# Editing a minibinder against ribosomal silencing factor RsfS

The target was the bacterial ribosomal silencing factor RsfS.

Target sequence: MSNSDQEFVSEQPLLQEIVELALQKKAKNLIALDVRGLSSVADFFVICSGDSDPQVKAISDSIRKGTPQKPKHMEGYENLNWVLIDYFDVLVHIFNNQERGYYGLERLWADAPINKFNNETPEKQNN

Starting binder sequence: NREIERLRREIRELKERQTQAYIRFFRLLMQNPEQFPLGDDLGPLFRQGGHVEFHYEPTEDPVKNRLLSLVERIIELDREIRALRRELARAQ

Computed backbone of the complex, before any changes:
Amino acid sequence: MSNSDQEFVSEQPLLQEIVELALQKKAKNLIALDVRGLSSVADFFVICSGDSDPQVKAISDSIRKGTPQKPKHMEGYENLNWVLIDYFDVLVHIFNNQERGYYGLERLWADAPINKFNNETPEKQNN
Amino acid sequence: NREIERLRREIRELKERQTQAYIRFFRLLMQNPEQFPLGDDLGPLFRQGGHVEFHYEPTEDPVKNRLLSLVERIIELDREIRALRRELARAQ
């Protein structure tokens, strides 16, 4: 598929699991950022969105329940407009797509290598 | 090695504090989405990389002031962690 930056997700088993689990619940705008050397907050960020609160919940549940490594902490699960899953070296952001600021998060790390994961279902047209 | 183990422990402790400040920032931001659209005025401040001093002037908005203080804390912890990582590299 498209390579906008050097592929790094394939070298990180936890990231592979998170991406696969999120896509199984049709997560949108899914990206991973390699912030090693740019930030000490984490080694990687995974950012995606759902179109509704139930979808945000489904994505969050899929990731939390499906990864062999269990998260240290999960934030925002009670409201579902934003959920953060804390794997210490990996932080996962899941936004409700209606939040205006969600697509700006990757701008915080504009210099970071980025891997993007598109919807593999080409039958939809933007109308 | 005692010094290597001490440095690793200190880095881990500072990283945990930094992650808590990061989480508090987003919690507050998402509670006040009209105040600071994500990725606007605060985006460049997170990309300091420990090379630039972070300074801000208090504003009339207490929520914005709280958000800015959390950014300041995140950047300061980043600087401390980088310094310890350099020490760790030299000790190895």

All structures and binding effects described here were computed rather than measured.

## Step 1: Thr19Lys and Phe46Tyr

Against the target, the binder edits Thr19Lys and Phe46Tyr made for essentially unchanged predicted binding. Lys19 formed a salt bridge with target Asp86 and a hydrogen bond to the backbone of target Phe88, but binder Lys15 lost its hold on Phe88. Position 46 shifted from target Leu108 to Trp109. Gains and losses may have cancelled, and the starting design remained the template for further edits.

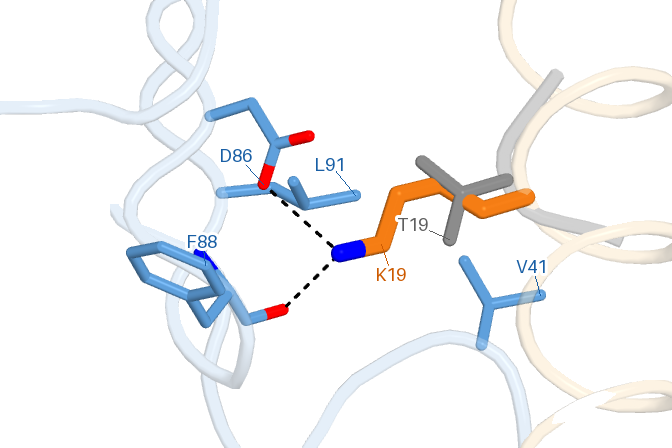
Thr19Lys, with the old side chain in gray, the new one in orange, and target Val41, Asp86, Phe88 and Leu91 in blue. In every panel, a dashed line is a polar contact in that particular model; a bond that most other predictions lack is treated as absent in the text.

## Step 2: Arg27Tyr and Arg47Glu

The takeaway for Arg27Tyr with Arg47Glu was that predicted binding held steady. Position 27 traded a salt bridge with target Glu75 for packing against Trp82. Glu47 still lay against target Leu108 and Trp109, suggesting that positive charge was dispensable there. Neither edit was kept.

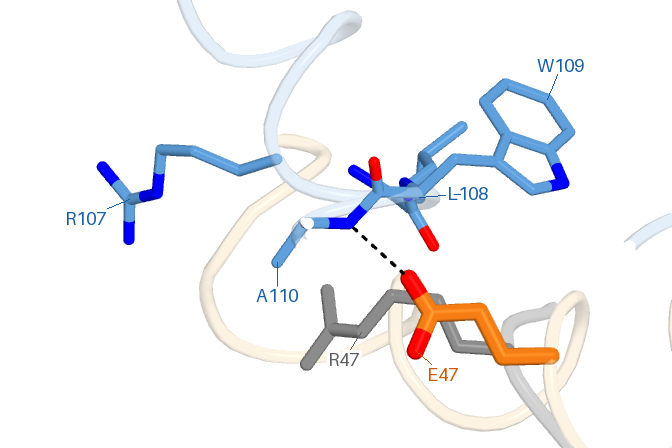
Arg47Glu beside target Arg107, Leu108, Trp109 and Ala110.

## Step 3: Lys15Val and Gly49Leu

In the modelled complex, Lys15Val with Gly49Leu was an affinity-reducing change, and was discarded. Lys15 had paired with target Asp89 and both packed against and hydrogen-bonded to Phe88; short, uncharged valine did none of this. That loss probably outweighed the new contacts of Leu49 with target Ser39 and Trp109.

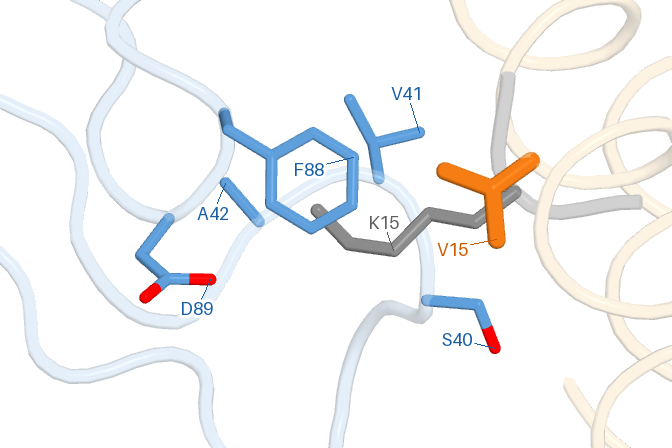
Lys15Val near target Ser40, Phe88 and Asp89.

## Step 4: Glu16Tyr and Gly43Glu

Computed affinity after Glu16Tyr and Gly43Glu stood level with that of the template, which was retained. Position 16 gave up its salt bridge with target Lys72, while Glu43 gained one with target Arg107, possibly an even exchange.

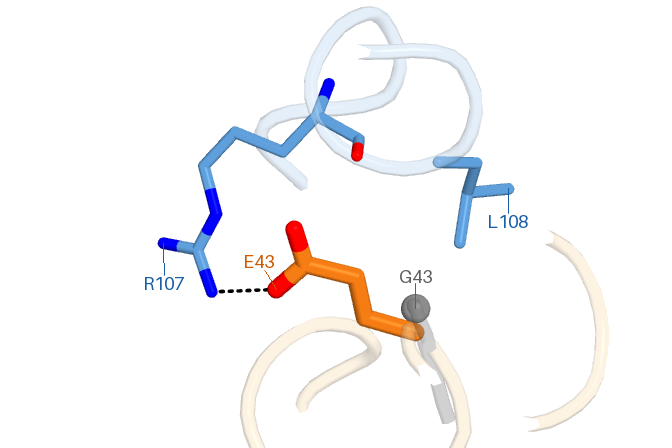
Gly43Glu beside target Arg107 and Leu108.

## Step 5: Ile23Leu and Gly49Ser

The binder bearing Ile23Leu and Gly49Ser was predicted to stick less well than the template. Leu23 kept contact with target Leu84 but left Glu75, and Ser49 found no lasting partner. Binder Tyr22 also lost target Phe45, so the altered branching at position 23 may have disturbed nearby packing. Both edits were dropped.

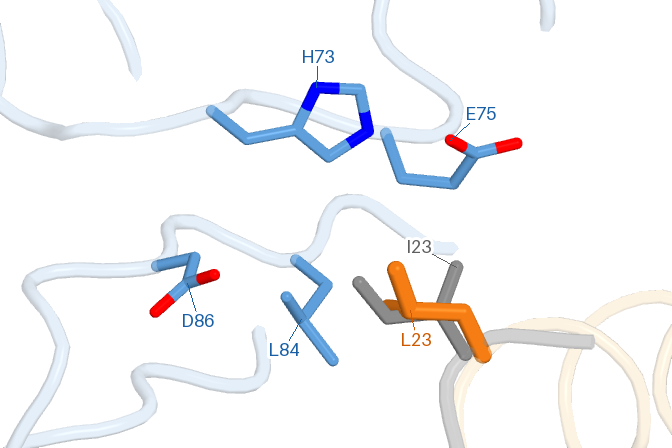
Ile23Leu among target His73, Glu75, Leu84 and Asp86.

## Step 6: Pro37Ser and Ile75Val

Given Pro37Ser and Ile75Val, predicted binding rose, and this design became the template. Neither position engaged the target steadily before or after, so direct contacts did not explain the gain. A subtle repositioning was possible: the backbone of binder Met30 now hydrogen-bonded to target Asn81, and binder Arg47 paired with target Asp111.

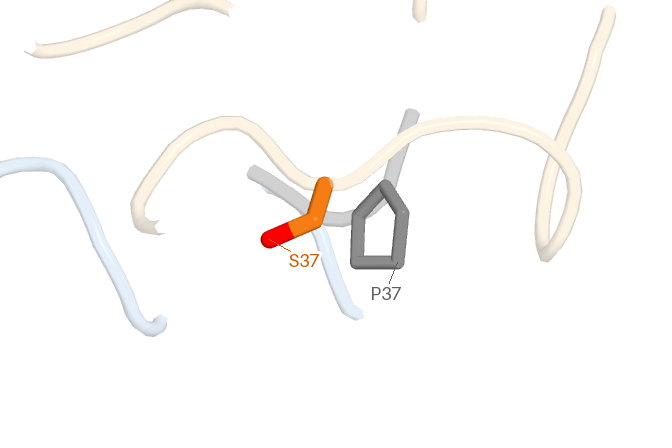
Pro37Ser, with no target residue near enough to be drawn.

## Step 7: Gln18Thr and Ile23Leu

Gln18Thr and Ile23Leu made for a worse predicted binder and were set aside. The shorter Thr18 still touched target Val41 but lost glutamine's hydrogen bonds to Ser40 and the Val41 backbone, a plausible cost. Leu23 retained target Glu75 this time, though it could not be ruled out as a cause.

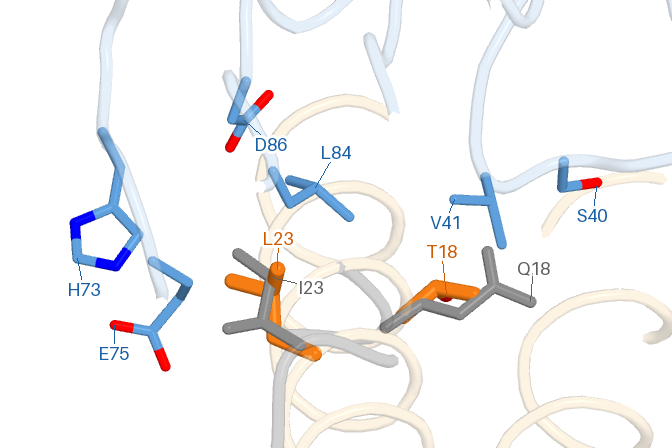
Gln18Thr and Ile23Leu with target Ser40, Val41, Glu75 and Leu84.

## Step 8: Lys15Arg and Val71Ala

For Lys15Arg with Val71Ala, the computed result was that binding held steady, and the template stayed. Arginine, long and cationic like lysine, preserved the contacts with target Phe88 and Asp89 and added a hydrogen bond to the Ser40 backbone. Position 71 had no stable target partner, and binder Arg47 lost target Trp109 and Asp111.

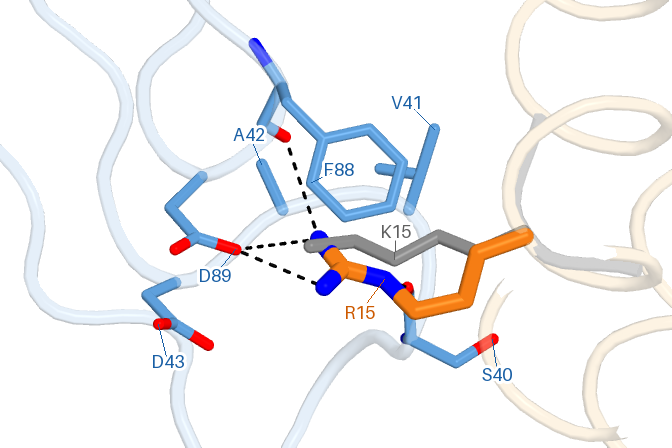
Lys15Arg near target Ser40, Phe88 and Asp89.

## Step 9: Phe26Gln and Arg47Asn

Phe26Gln with Arg47Asn was an affinity-neutral change in the model and was not adopted. Although polar, Gln26 covered target Trp82, His93 and Leu105 as phenylalanine had, suggesting that reach mattered more than aromaticity. Asn47 lost the salt bridge to target Asp111 but rested against Leu38 and Trp109.

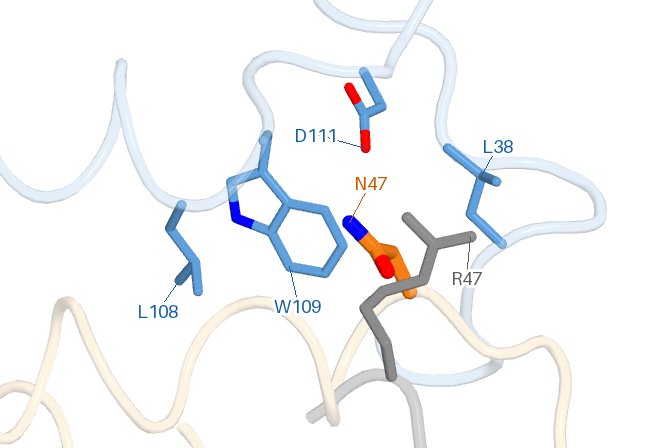
Arg47Asn, with the old binder laid onto the new pose, near target Leu38, Leu108, Trp109 and Asp111.

## Step 10: Lys15Arg and Phe26Ile

Predicted affinity after Lys15Arg and Phe26Ile stood below that of the template, so neither was kept. Arg15 maintained the salt bridge to target Asp89, whereas the shorter, β-branched Ile26 no longer reached target Leu105. Since Lys15Arg had been tolerated in step 8, isoleucine was the likelier cause.

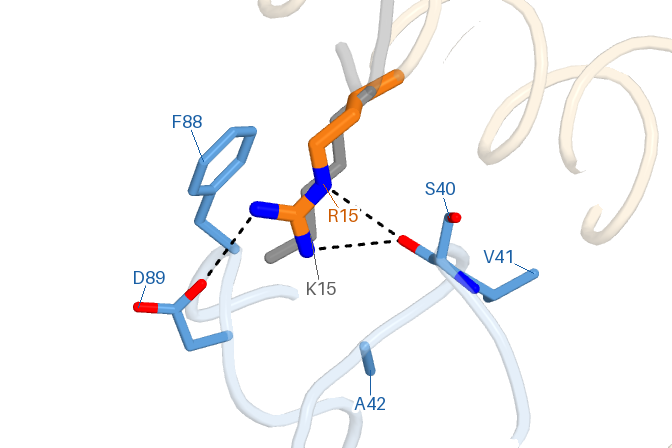
Lys15Arg with target Ser40, Val41, Phe88 and Asp89.

## Step 11: Glu16Pro and Asp40Glu

The binder bearing Glu16Pro and Asp40Glu was expected to stick about as well as the template, which it did not replace. Pro16 stayed against target Phe88, despite proline's tendency to disrupt helices, and Glu40 made no persistent contact. The salt bridge to target Lys72 again vanished without evident penalty.

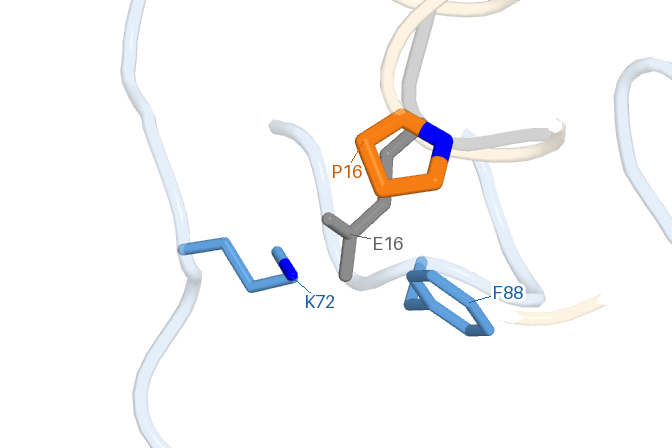
Glu16Pro beside target Lys72 and Phe88.

## Step 12: Gly39Val and Asp78Glu

With Gly39Val and Asp78Glu, modelled binding rose, and both entered the template. Where glycine had only grazed the target, Val39 set a hydrophobic side chain against target Gly104 and Leu108. The longer Glu78 preserved the hydrogen bonds to target Ser40 and added packing against Ser39 and Ser40. Binder Phe26 also gained target Phe95 and Gly101. Fuller packing probably outweighed hydrogen bonds lost elsewhere, but neither edit could be credited alone.

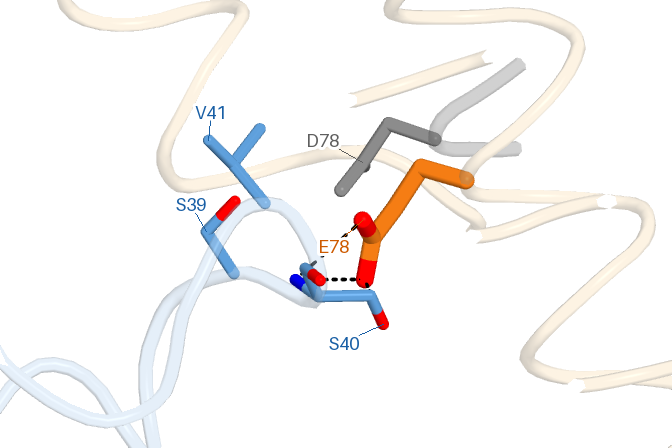
Asp78Glu beside target Ser39, Ser40 and Val41.

## Step 13: Phe46Leu and Glu78Ser

Against the target, Phe46Leu and Glu78Ser made for a worse binder by prediction, and were rejected. Leu46 lost the ring's close fit against target Leu108 and Trp109. Ser78 still hydrogen-bonded to target Ser40 but gave up glutamate's packing and backbone bond. Either shortening could have been responsible.

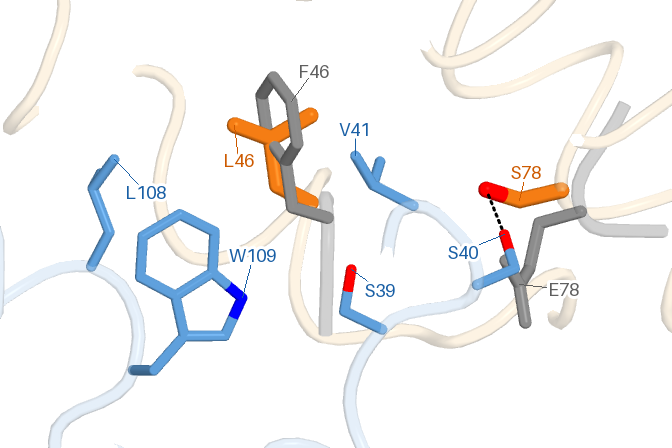
Phe46Leu and Glu78Ser with target Ser39, Ser40, Leu108 and Trp109.

## Step 14: Pro44Glu and Val75Met

The takeaway for Pro44Glu and Val75Met was steady predicted binding, leaving the template unchanged. Neither position held a lasting target contact. Binder Phe26 slipped from target Phe95 and Gly101 while binder Tyr22 regained target Leu84, perhaps in compensation.

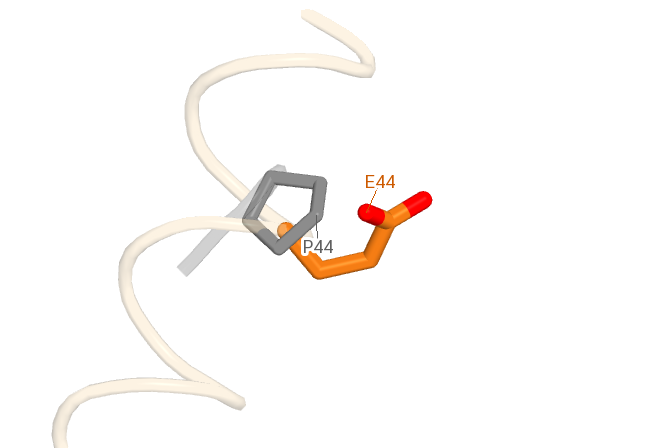
Pro44Glu, with no target residue within drawing range.

## Step 15: Phe26Met and Gln48Asn

In the computed complex, Phe26Met with Gln48Asn was affinity-neutral and was not carried forward. Asn48 only brushed target Leu38. Flexible Met26 lost target Phe95 and Gly101 but spanned Trp82, His93 and Leu105. Both tolerated replacements, glutamine and methionine, had thus reached Leu105, which isoleucine missed.

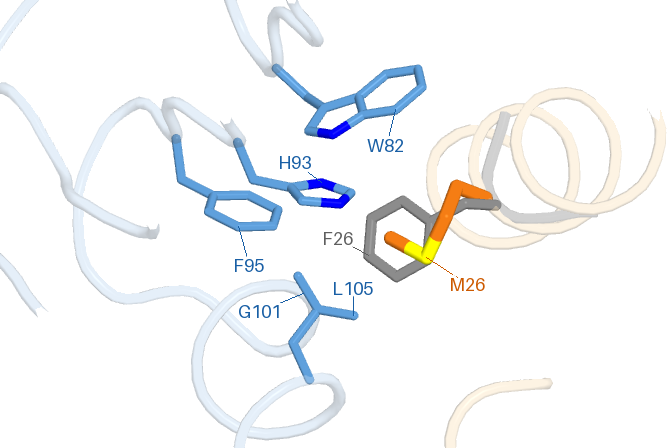
Phe26Met among target Trp82, His93, Phe95, Gly101 and Leu105.

## Step 16: Gln18Phe and Glu78Asn

Expected affinity after Gln18Phe and Glu78Asn stood below that of the template, which stayed in place. Phe18 lay against target Ser40 and Val41 but, like threonine earlier, lacked the hydrogen bond to the Val41 backbone. Asn78, like serine, lost the packing and the bond to the target's Ser40 backbone. Both losses suggested that this loop favored long polar partners.

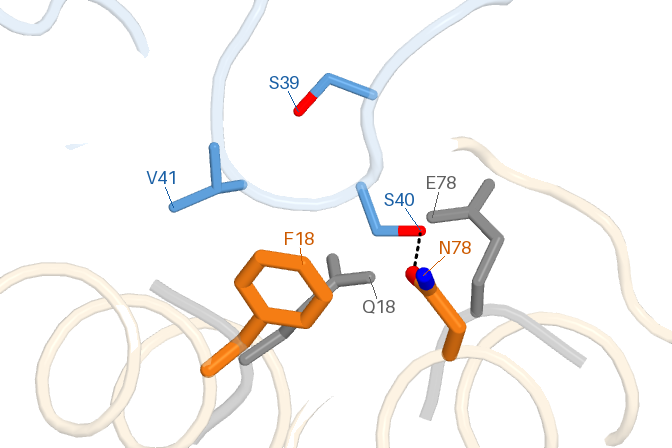
Gln18Phe and Glu78Asn beside target Ser39, Ser40 and Val41.

## Step 17: Lys15Arg and Arg82Lys

The binder bearing Lys15Arg and Arg82Lys was predicted to stick about as well as the template. Arg15 again preserved contact with target Phe88 and Asp89, and position 82 remained at the fringe of the interface. Neither conservative exchange was kept.

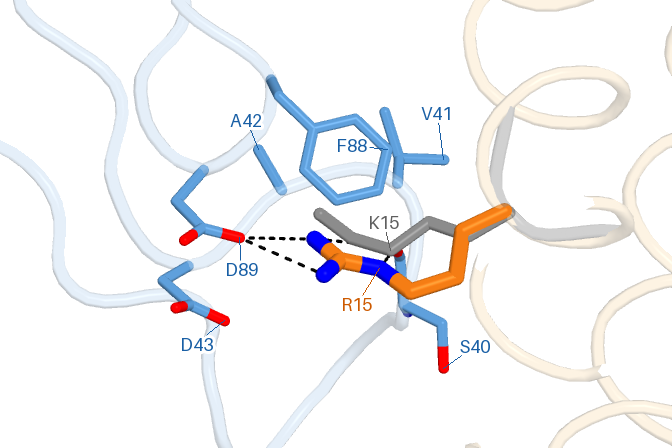
Lys15Arg near target Ser40, Asp43, Phe88 and Asp89.

## The design with Pro37Ser, Gly39Val, Ile75Val and Asp78Glu

The template from step 12 was the best design overall, with better predicted binding than the start and a confidently modelled interface.

Final binder sequence: NREIERLRREIRELKERQTQAYIRFFRLLMQNPEQFSLVDDLGPLFRQGGHVEFHYEPTEDPVKNRLLSLVERIVELEREIRALRRELARAQ

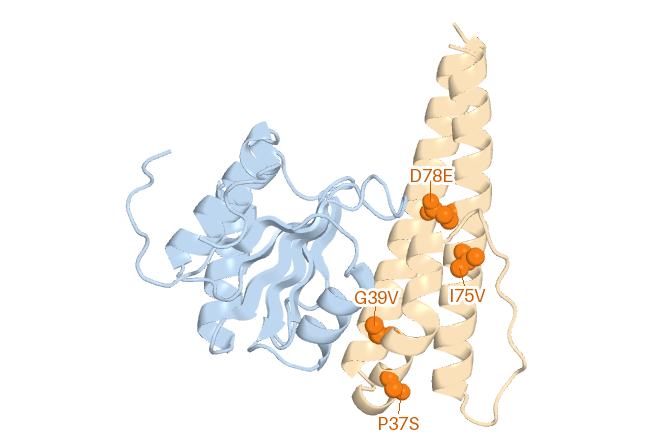
The whole final complex, with the target in pale blue, the binder in pale orange and the side chains that differ from the start as orange spheres.

## What the predictions favored

The binder's first helix carried the hydrophobic center of the interface. Tyr22, never edited, lay against target Val41, Phe45, Leu91 and His93, and Ile23 against target Glu75 and Leu84. Position 26 appeared to need enough reach to span target Trp82, His93 and Leu105. On the second helix, the predictions favored hydrophobic Val39 and an aromatic residue at 46, together covering target Leu108 and Trp109.

Around that center, they favored long polar side chains: lysine or arginine at 15 for target Asp89, glutamine at 18 for the target's Val41 backbone, and glutamate at 78 for target Ser40. Binder positions 16, 27 and 47 were more permissive, and trading one salt bridge for another brought no predicted gain.

Because edits came in pairs, these preferences remained inferences. The changes to avoid were those that accompanied weaker predicted binding: a short apolar residue at 15, lost backbone hydrogen bonding at 18 or 78, leucine at 23 or 46, and isoleucine at 26.